Designing a minibinder against a DUF4276 family protein

The target is a DUF4276 family protein from Actinomycetes, or possibly one domain of it. Its binding site combines the edge of a beta sheet with a hydrophobic groove between helices.

Target sequence: MPQRTSDLARLVRARAVAEEAELACVFVHEDLDSCDGADYPVVHRRVQEALRAELGNAHYVLAVEEMEAWLLLFPDALSELVGAWKLPAKYRGKDTGRLADPKGILMREVSKGGRRYRESDAPAVLEKAVTLELHRDPVGSNRSWTRFGADIETCCRDHLKQPTRRR

Starting binder, 66 residues: MDDEDEDDRADFTVFDFDKATNEVRAFRITLDEDEVEEEEEGLESAFYKFVLQLLPEEYLKRLKLQ

A model of the two together, with the target as the first chain:
Amino acid sequence: MPQRTSDLARLVRARAVAEEAELACVFVHEDLDSCDGADYPVVHRRVQEALRAELGNAHYVLAVEEMEAWLLLFPDALSELVGAWKLPAKYRGKDTGRLADPKGILMREVSKGGRRYRESDAPAVLEKAVTLELHRDPVGSNRSWTRFGADIETCCRDHLKQPTRRR
Amino acid sequence: MDDEDEDDRADFTVFDFDKATNEVRAFRITLDEDEVEEEEEGLESAFYKFVLQLLPEEYLKRLKLQ
Repeated sequence: MPQRTSDLARLVRARAVAEEAELACVFVHEDLDSCDGADYPVVHRRVQEALRAELGNAHYVLAVEEMEAWLLLFPDALSELVGAWKLPAKYRGKDTGRLADPKGILMREVSKGGRRYRESDAPAVLEKAVTLELHRDPVGSNRSWTRFGADIETCCRDHLKQPTRRR
Repeated sequence: MDDEDEDDRADFTVFDFDKATNEVRAFRITLDEDEVEEEEEGLESAFYKFVLQLLPEEYLKRLKLQ
């Protein structure tokens, strides 16, 4: 992991040089590929610290179990995107990081009666959640989603309120 | 090449403030088998689109994306 983060940091810095730009902040995404548990904070802290050491203002976004688990927080957005899509009641209001196979839940249970969910639908689901103002009121919880939101806010605060580079 | 993150095609968005032009630039880098291949603007990454959708409009106005 540390060697891979050094390779990523080198690529990011090289791109910034090629663009003649200073880095503002960096988002690096990975899926944990397992349910939430004791491993999440250990993996997250390890990689986050390595990226900060290399890039400073980097944010490690570790989706639990994967980004599809975040979509399960927005059942009304799912239904608005495709009217036949419905989150089964047993998944509503849950910690979606502890649900196994969220992509499978979307494909086999949410969309079983209509057009099947595909990975390419994920941005459209989030777009619906944002348009409907649901993204700030998730139904359930997922700590990787909460951290992602906090990281976005921190990046925006650092670059929209006033220039922080002028010191 | 035993990489435990063999499916770890890490997508990330780099936000960069150009003080000379007062512009924020965003671009995505995807690492995969063709890691020398940099992503072009208008990226198809779901994560990249998630970031863009959550950014305030003030920030988006500074981006050089079409």

The binder's first strand pairs with the target strand running from Ala24 to His29, while its first helix sets Phe47, Phe50 and Leu54 around target Phe148. All structures and outcomes here are model predictions, and experiments might show otherwise. Every mutation is in the binder, and each mutant is compared with its parent, the best design so far.

1. Q: Do Ala10 to Leu, Ala46 to Leu and Leu54 to Tyr weaken or strengthen binding? A: They weaken predicted binding, so the parent stays. No reliable pose emerges. Leu54 lies against target Trp145, Phe148 and Ile152, where a larger, more polar tyrosine may fit poorly, though either new leucine could also contribute.

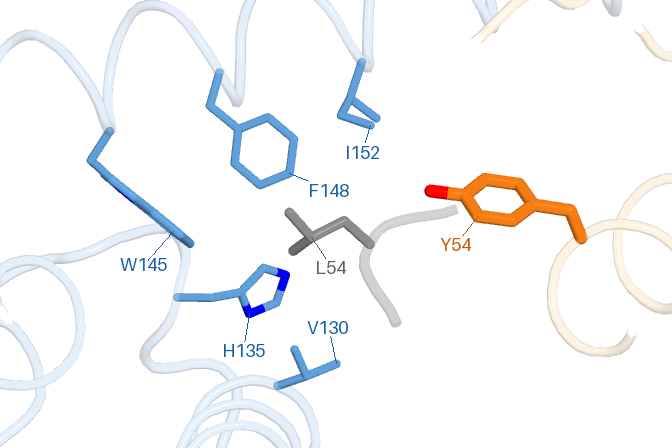
Leu54 to Tyr overlaid on the parent's pose, with the old side chain gray, the new one orange and target residues including Trp145 and Phe148 blue. These views use one predicted model apiece and draw its polar contacts as dashes; the description keeps to bonds found in a majority of the models.

2. Q: What is the effect of Phe12 to Ile with Phe15 to Val? A: Favourable: modelled binding improves, and this mutant becomes the parent. In the first strand, Ile12 keeps target Val28 and adds target Val12. Val15 retains a backbone bond to target Cys25 but trades packing against target Cys25 and Phe27 for Leu160. The binder shifts, also bringing its Phe17 against target Leu160, so the gain may reflect overall seating.

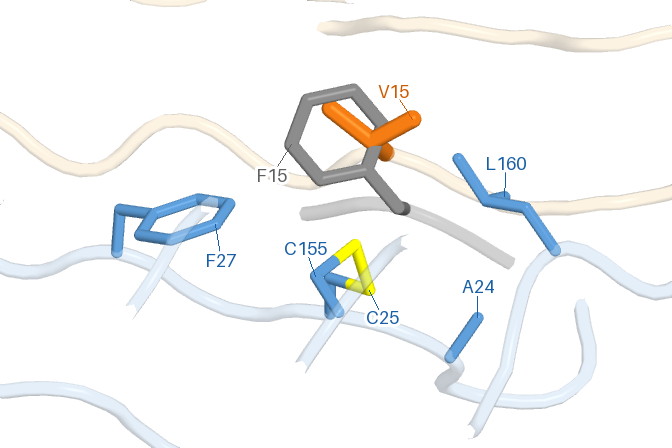
Phe15 to Val beside target Cys25, Phe27 and Leu160.

3. Q: Would a mutant with Phe50 to Leu and Gln53 to Ala bind more weakly than the parent, or more strongly? A: More weakly, the prediction says, and it is set aside. Leu50 stays in the groove but loses target Met67, Ala122 and Pro123. Ala53 cannot make glutamine's hydrogen bond to the backbone of target Pro123. Either loss could matter.

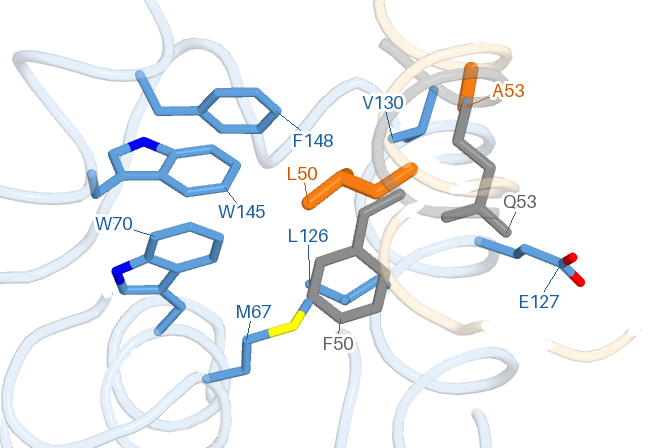
Phe50 to Leu and Gln53 to Ala near target Trp70, Leu126 and Val130.

4. Q: Would dropping Phe47 to Tyr with Phe50 to Tyr mean missing a better binder? A: No, drop it; predicted binding declines sharply, with no dependable pose. Both phenylalanines sit against target Met67 and Phe148. Burying hydroxyl groups in such oily surroundings is plausibly costly.

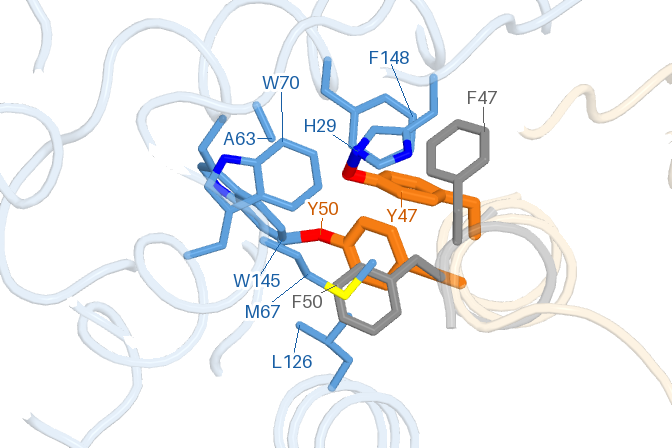
Phe47 to Tyr and Phe50 to Tyr among target His29, Met67 and Phe148.

5. Q: Do Arg28 to Asn and Glu58 to His weaken or strengthen binding? A: They weaken it in the model, and the parent stands. Asn28, in the second strand, loses a backbone hydrogen bond with target Arg15. Position 58, in the second helix, has no lasting contact either way. Binder Asp16 also leaves target Glu22, so the cost may be partly indirect.

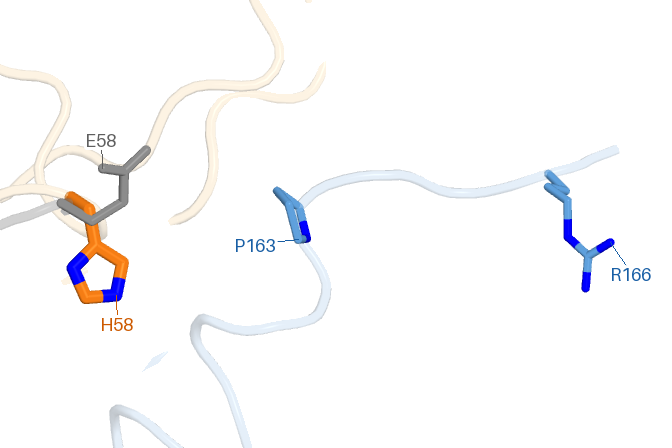
Glu58 to His near target Pro163 and Arg166.

6. Q: How do Thr13 to Val, Asn22 to Tyr and Gln53 to Pro affect binding? A: Very unfavourably: computed binding suffers greatly, and the mutant is discarded. It cannot be placed reliably. In the parent, Thr13 pairs with target Phe27, Asn22 grazes target Gln162, and Gln53 bonds to target Pro123. Proline may disrupt the first helix, but its effect is not isolated.

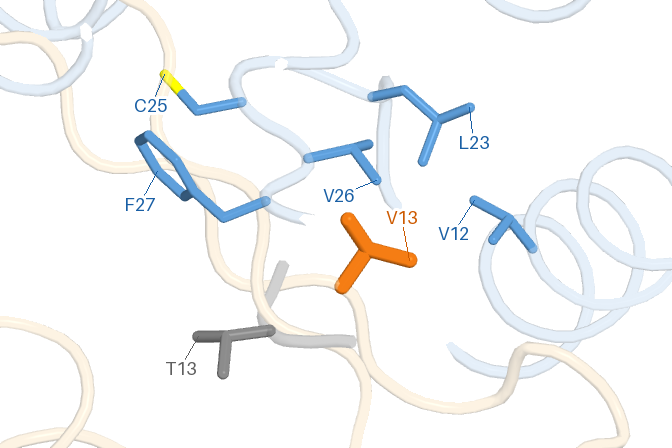
Thr13 to Val overlaid on the parent's pose, near target Val26 and Phe27.

7. Q: Would Asp11 to Thr, Phe17 to Thr and Ala46 to Tyr give a weaker or stronger binder? A: Weaker, by prediction, so none is kept. Thr11 preserves backbone pairing with target His29, and Tyr46 adds bonds to the backbone of target Glu119 and Ser120. The small Thr17, however, scarcely reaches target Leu160, a loss that may outweigh those additions.

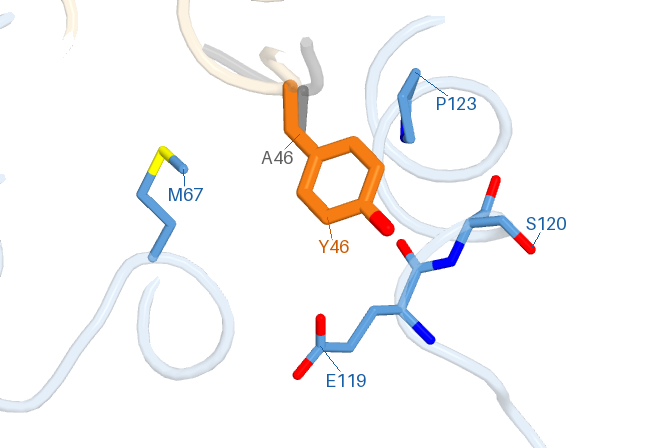
Ala46 to Tyr beside target Glu119, Ser120 and Pro123.

8. Q: Would skipping Leu31 to Asn, Phe47 to Met and Phe50 to Met mean missing a better binder? A: No, expected binding is about the same, and the parent stays. Asn31 loses target Leu8 and Leu11. The pose shifts, with both methionines still against target Phe148, suggesting that flexible hydrophobic chains can stand in for the rings.

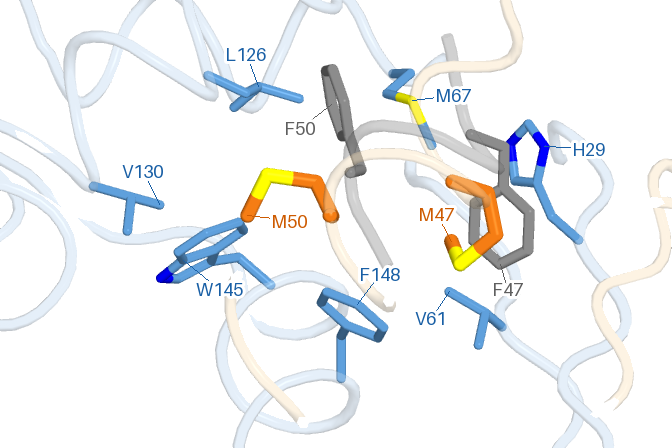
Phe47 to Met and Phe50 to Met among target Val61, Met67 and Phe148.

9. Q: Do Ile12 to Glu and Val15 to Tyr weaken or strengthen binding? A: They greatly weaken predicted binding and are not kept. No trustworthy pose is found. Glutamate puts a charge where Ile12 meets target Val12 and Val28, and tyrosine adds bulk where Val15 meets target Leu160. Either might upset the strand pairing.

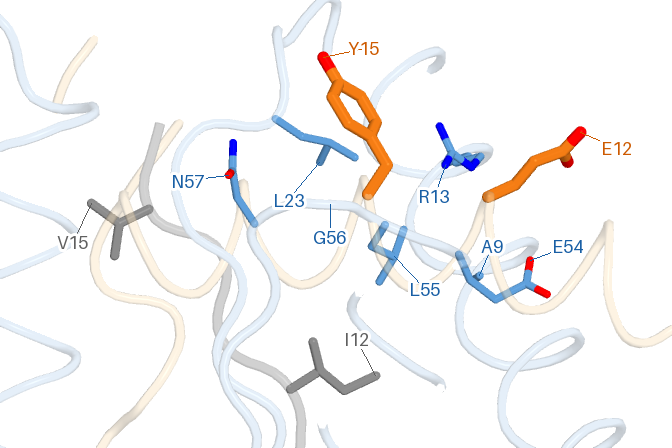
Ile12 to Glu and Val15 to Tyr overlaid on the parent's pose, with target Ala9, Arg13 and Leu23.

10. Q: What is the effect of Ile12 to Met with Gln53 to Asn? A: Unfavourable: modelled binding suffers, and the parent remains. Met12 gives up target Val12 and Val28 and only brushes target Phe27. The shorter Asn53 still meets target Leu126 and Glu127 but loses the bond to target Pro123. Poorer packing along the strand is one possible cause.

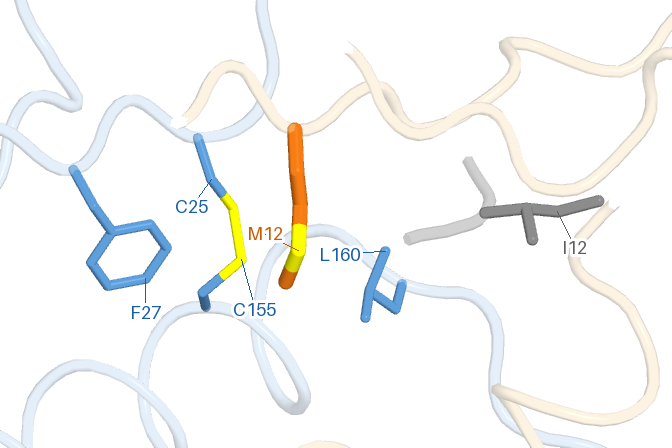
Ile12 to Met, with the parent overlaid on the new pose, near target Cys25 and Phe27.

11. Q: Would Asn22 to Arg with Phe50 to Leu bind more weakly or more strongly? A: More weakly in the model, so it is passed over. Arg22 loses only a faint contact with target Gln162, while Leu50 again loses target Met67, Ala122 and Pro123. Methionine loses these too in mutant 8 without a net penalty, so leucine's branched shape may be the difficulty.

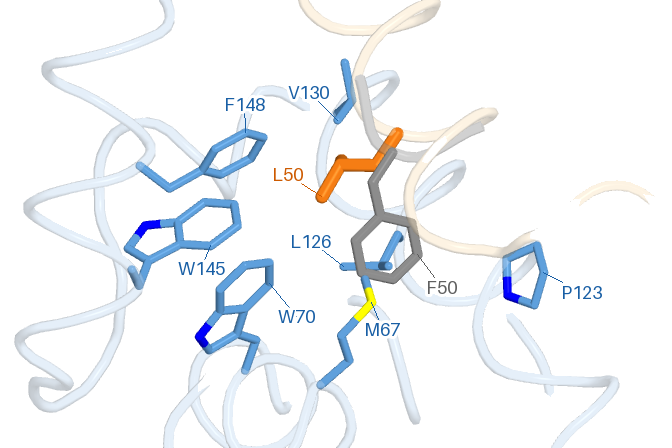
Phe50 to Leu among target Trp70, Leu126, Trp145 and Phe148.

12. Q: Would dropping Ile12 to Phe with Arg62 to Ile mean missing a better binder? A: Yes, keep it; predicted binding is far better, making it the parent. The restored Phe12 lies against target Leu8, Val28 and Glu30. Ile62 exchanges a hydrogen bond to target Gln162 for nonpolar contact with target Pro163. The first strand slides by two residues, so Thr13 replaces Asp11 opposite target His29. This new register may underlie the gain, which neither mutation can claim alone.

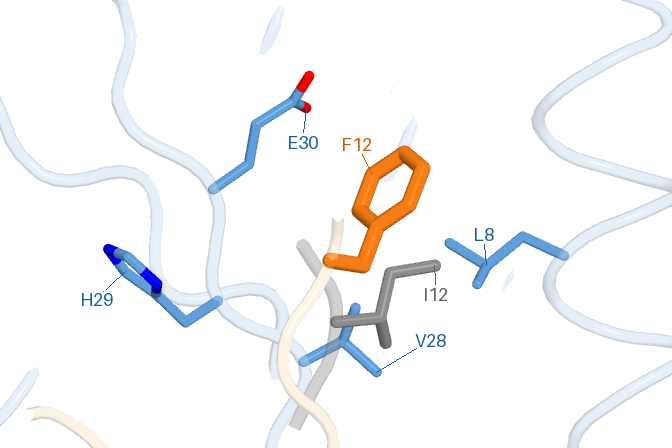
Ile12 to Phe, with the parent overlaid on the new pose, near target Leu8, Val28 and Glu30.

13. Q: Do Asp7 to Glu, Asp16 to Arg and Ala46 to Pro weaken or strengthen binding? A: They strengthen computed binding, and all are carried forward. Glu7, in a loop, gains a backbone hydrogen bond with target Arg4. Arg16 keeps target Leu23 and adds a salt bridge to target Glu19, which may outweigh repulsion from nearby target Arg15. Pro46 touches target Pro123 more lightly than alanine does.

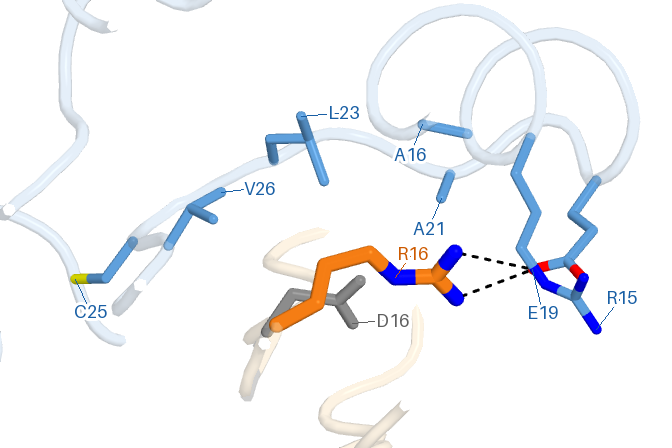
Asp16 to Arg beside target Arg15, Glu19 and Leu23.

14. Q: How do Glu7 to Lys, Glu38 to Ile and Gln53 to Ala affect binding? A: Neutrally: predicted binding is essentially unaltered, and the parent stays. Lys7 loses target Arg4, Ile38 touches target Arg15 without the salt bridge, and Ala53 loses the bond to target Pro123. New contacts may compensate, including a salt bridge from binder Arg28 to target Asp31.

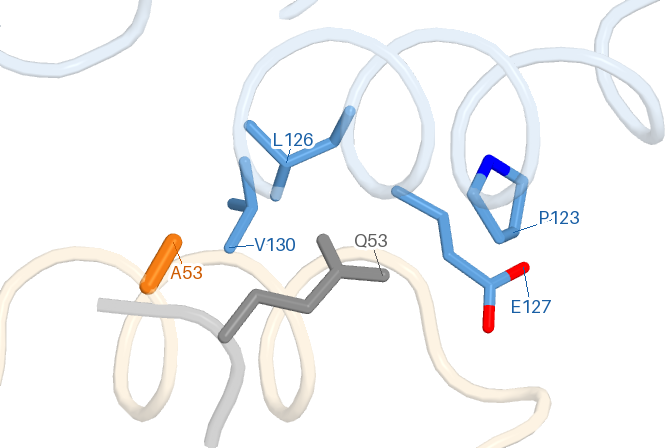
Gln53 to Ala near target Pro123, Leu126 and Glu127.

15. Q: Would Lys19 to Asn, Lys49 to Arg and Tyr59 to Asp give a weaker or stronger binder? A: Probably neither; the predictions are roughly equal, so the parent stands. Asn19 keeps backbone pairing with target Glu22, and Arg49 still meets target Pro123. Asp59 loses most of tyrosine's contact with target Cys156 and Leu160, perhaps offset by a new bond from Asn19 to target His159.

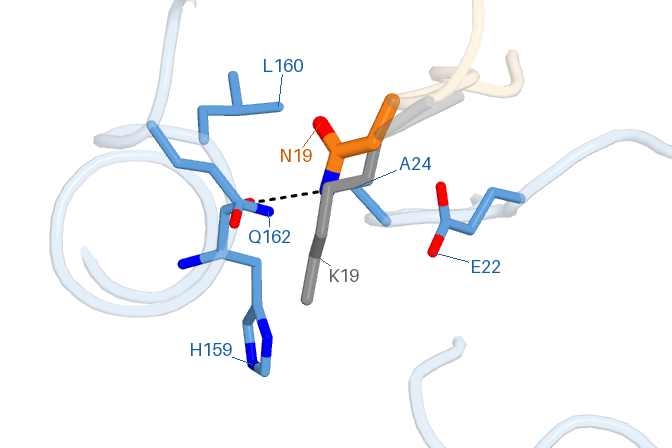
Lys19 to Asn near target Glu22, Ala24 and His159.

16. Q: Would leaving out Arg25 to Leu, Leu31 to Pro and Tyr59 to His mean missing a better binder? A: No, drop them; modelled binding falls steeply. Leu25 loses the salt bridge to target Glu19, Pro31 leaves target Arg4, and His59 trades tyrosine's contacts for target Lys161. The pose shifts, and Thr13 unpairs from target His29. Proline may distort the second strand, though the causes cannot be separated.

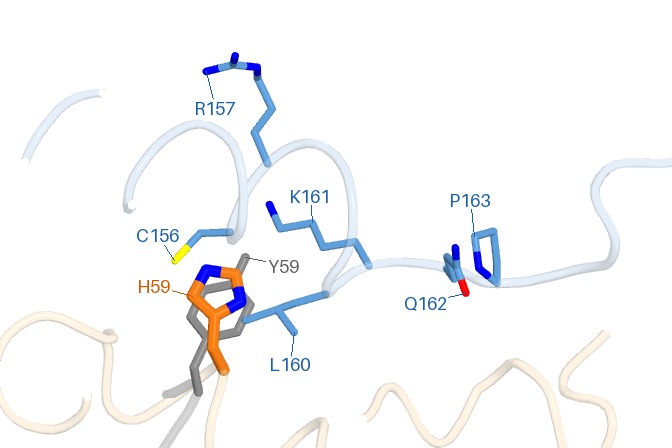
Tyr59 to His near target Cys156, Leu160 and Lys161.

17. Q: Do Phe27 to Ile, Lys49 to Arg and Gln53 to Tyr weaken or strengthen binding? A: They weaken predicted binding severely and are discarded. No credible pose results. Arg49 is tolerated in mutant 15, so likelier causes are tyrosine crowding target Leu126 and Glu127, or the loss of the binder's Phe27 ring against target Arg15.

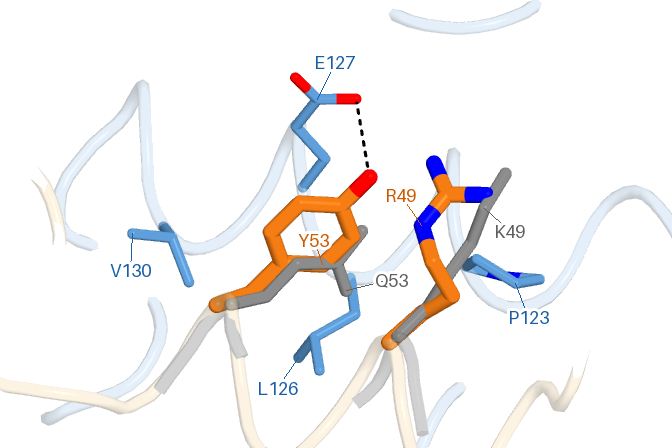
Gln53 to Tyr and Lys49 to Arg near target Pro123, Leu126 and Glu127.

18. Q: What is the effect of Asp11 to Glu with Phe27 to His? A: Neutral: computed binding holds about steady, and the parent remains. Either acid at position 11 only skims target His29 and Glu30. Binder His27 loosens the contact with target Arg15, suggesting that phenylalanine is not essential there.

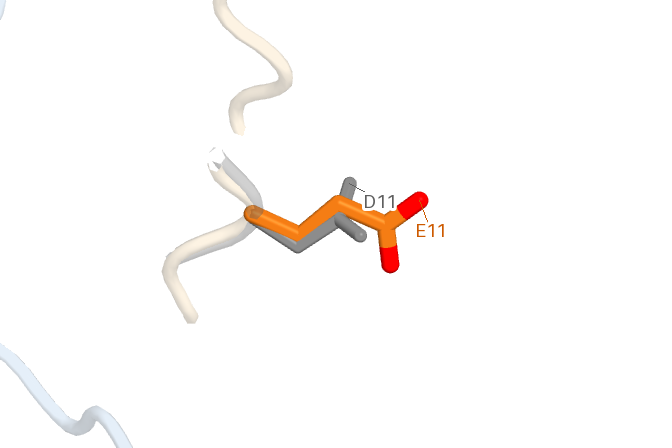
Asp11 to Glu, with no target residue close enough to draw.

19. Q: Would Glu4 to His, Arg16 to Lys and Lys19 to Arg give a weaker or stronger binder? A: Probably neither; expected binding is roughly equal, and the parent is retained. Position 4 has no stable contact either way, and Lys16 preserves the salt bridge to target Glu19. Arg19 adds one to target Glu22 without evident net benefit.

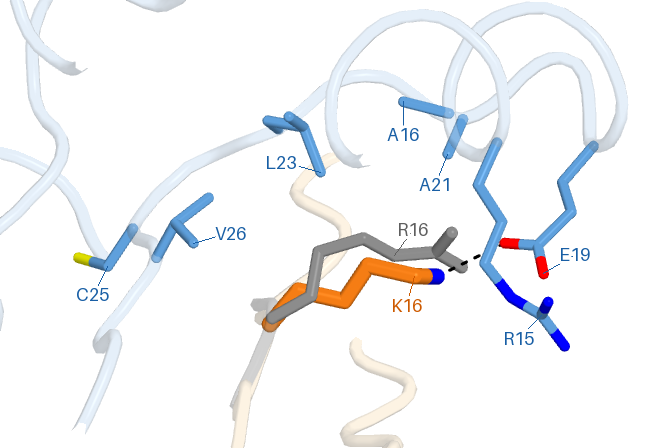
Arg16 to Lys beside target Arg15, Glu19 and Leu23.

The best design overall is mutant 13, predicted to bind far better than the start and with a confidently modelled interface. It carries Asp7 to Glu, Phe15 to Val, Asp16 to Arg, Ala46 to Pro and Arg62 to Ile.

Final sequence: MDDEDEEDRADFTVVRFDKATNEVRAFRITLDEDEVEEEEEGLESPFYKFVLQLLPEEYLKILKLQ

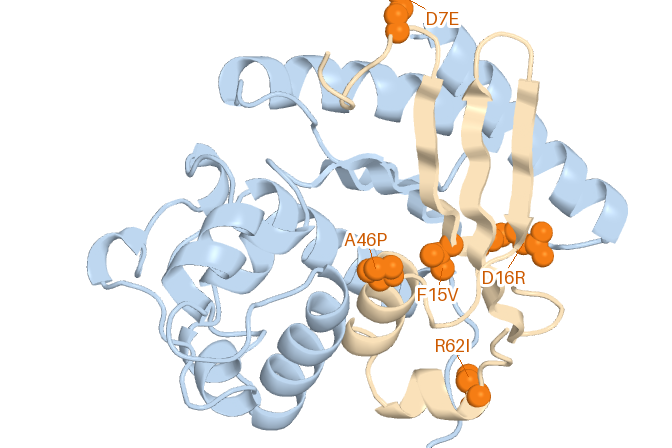
The final complex, with the target pale blue, the binder pale orange and side chains that differ from the start as orange spheres.

The predictions favour a binder that extends the target's sheet, with the backbones of binder Thr13, Val15 and Phe17 paired to target His29, Phe27 and Cys25 respectively. Hydrophobic side chains at binder positions 12, 14 and 17 flank this seam, and either arginine or lysine at 16 complements target Glu19.

In the groove, they favour nonpolar side chains at binder positions 47, 50 and 54: phenylalanine, or possibly methionine, at the first two and leucine at the third. Binder Ile62 suits target Pro163, although its benefit appears only alongside Phe12. Judging from combined mutations, the changes to avoid are tyrosine in the groove or at 53, leucine at 50, a charge at 12, and proline at 31 or 53.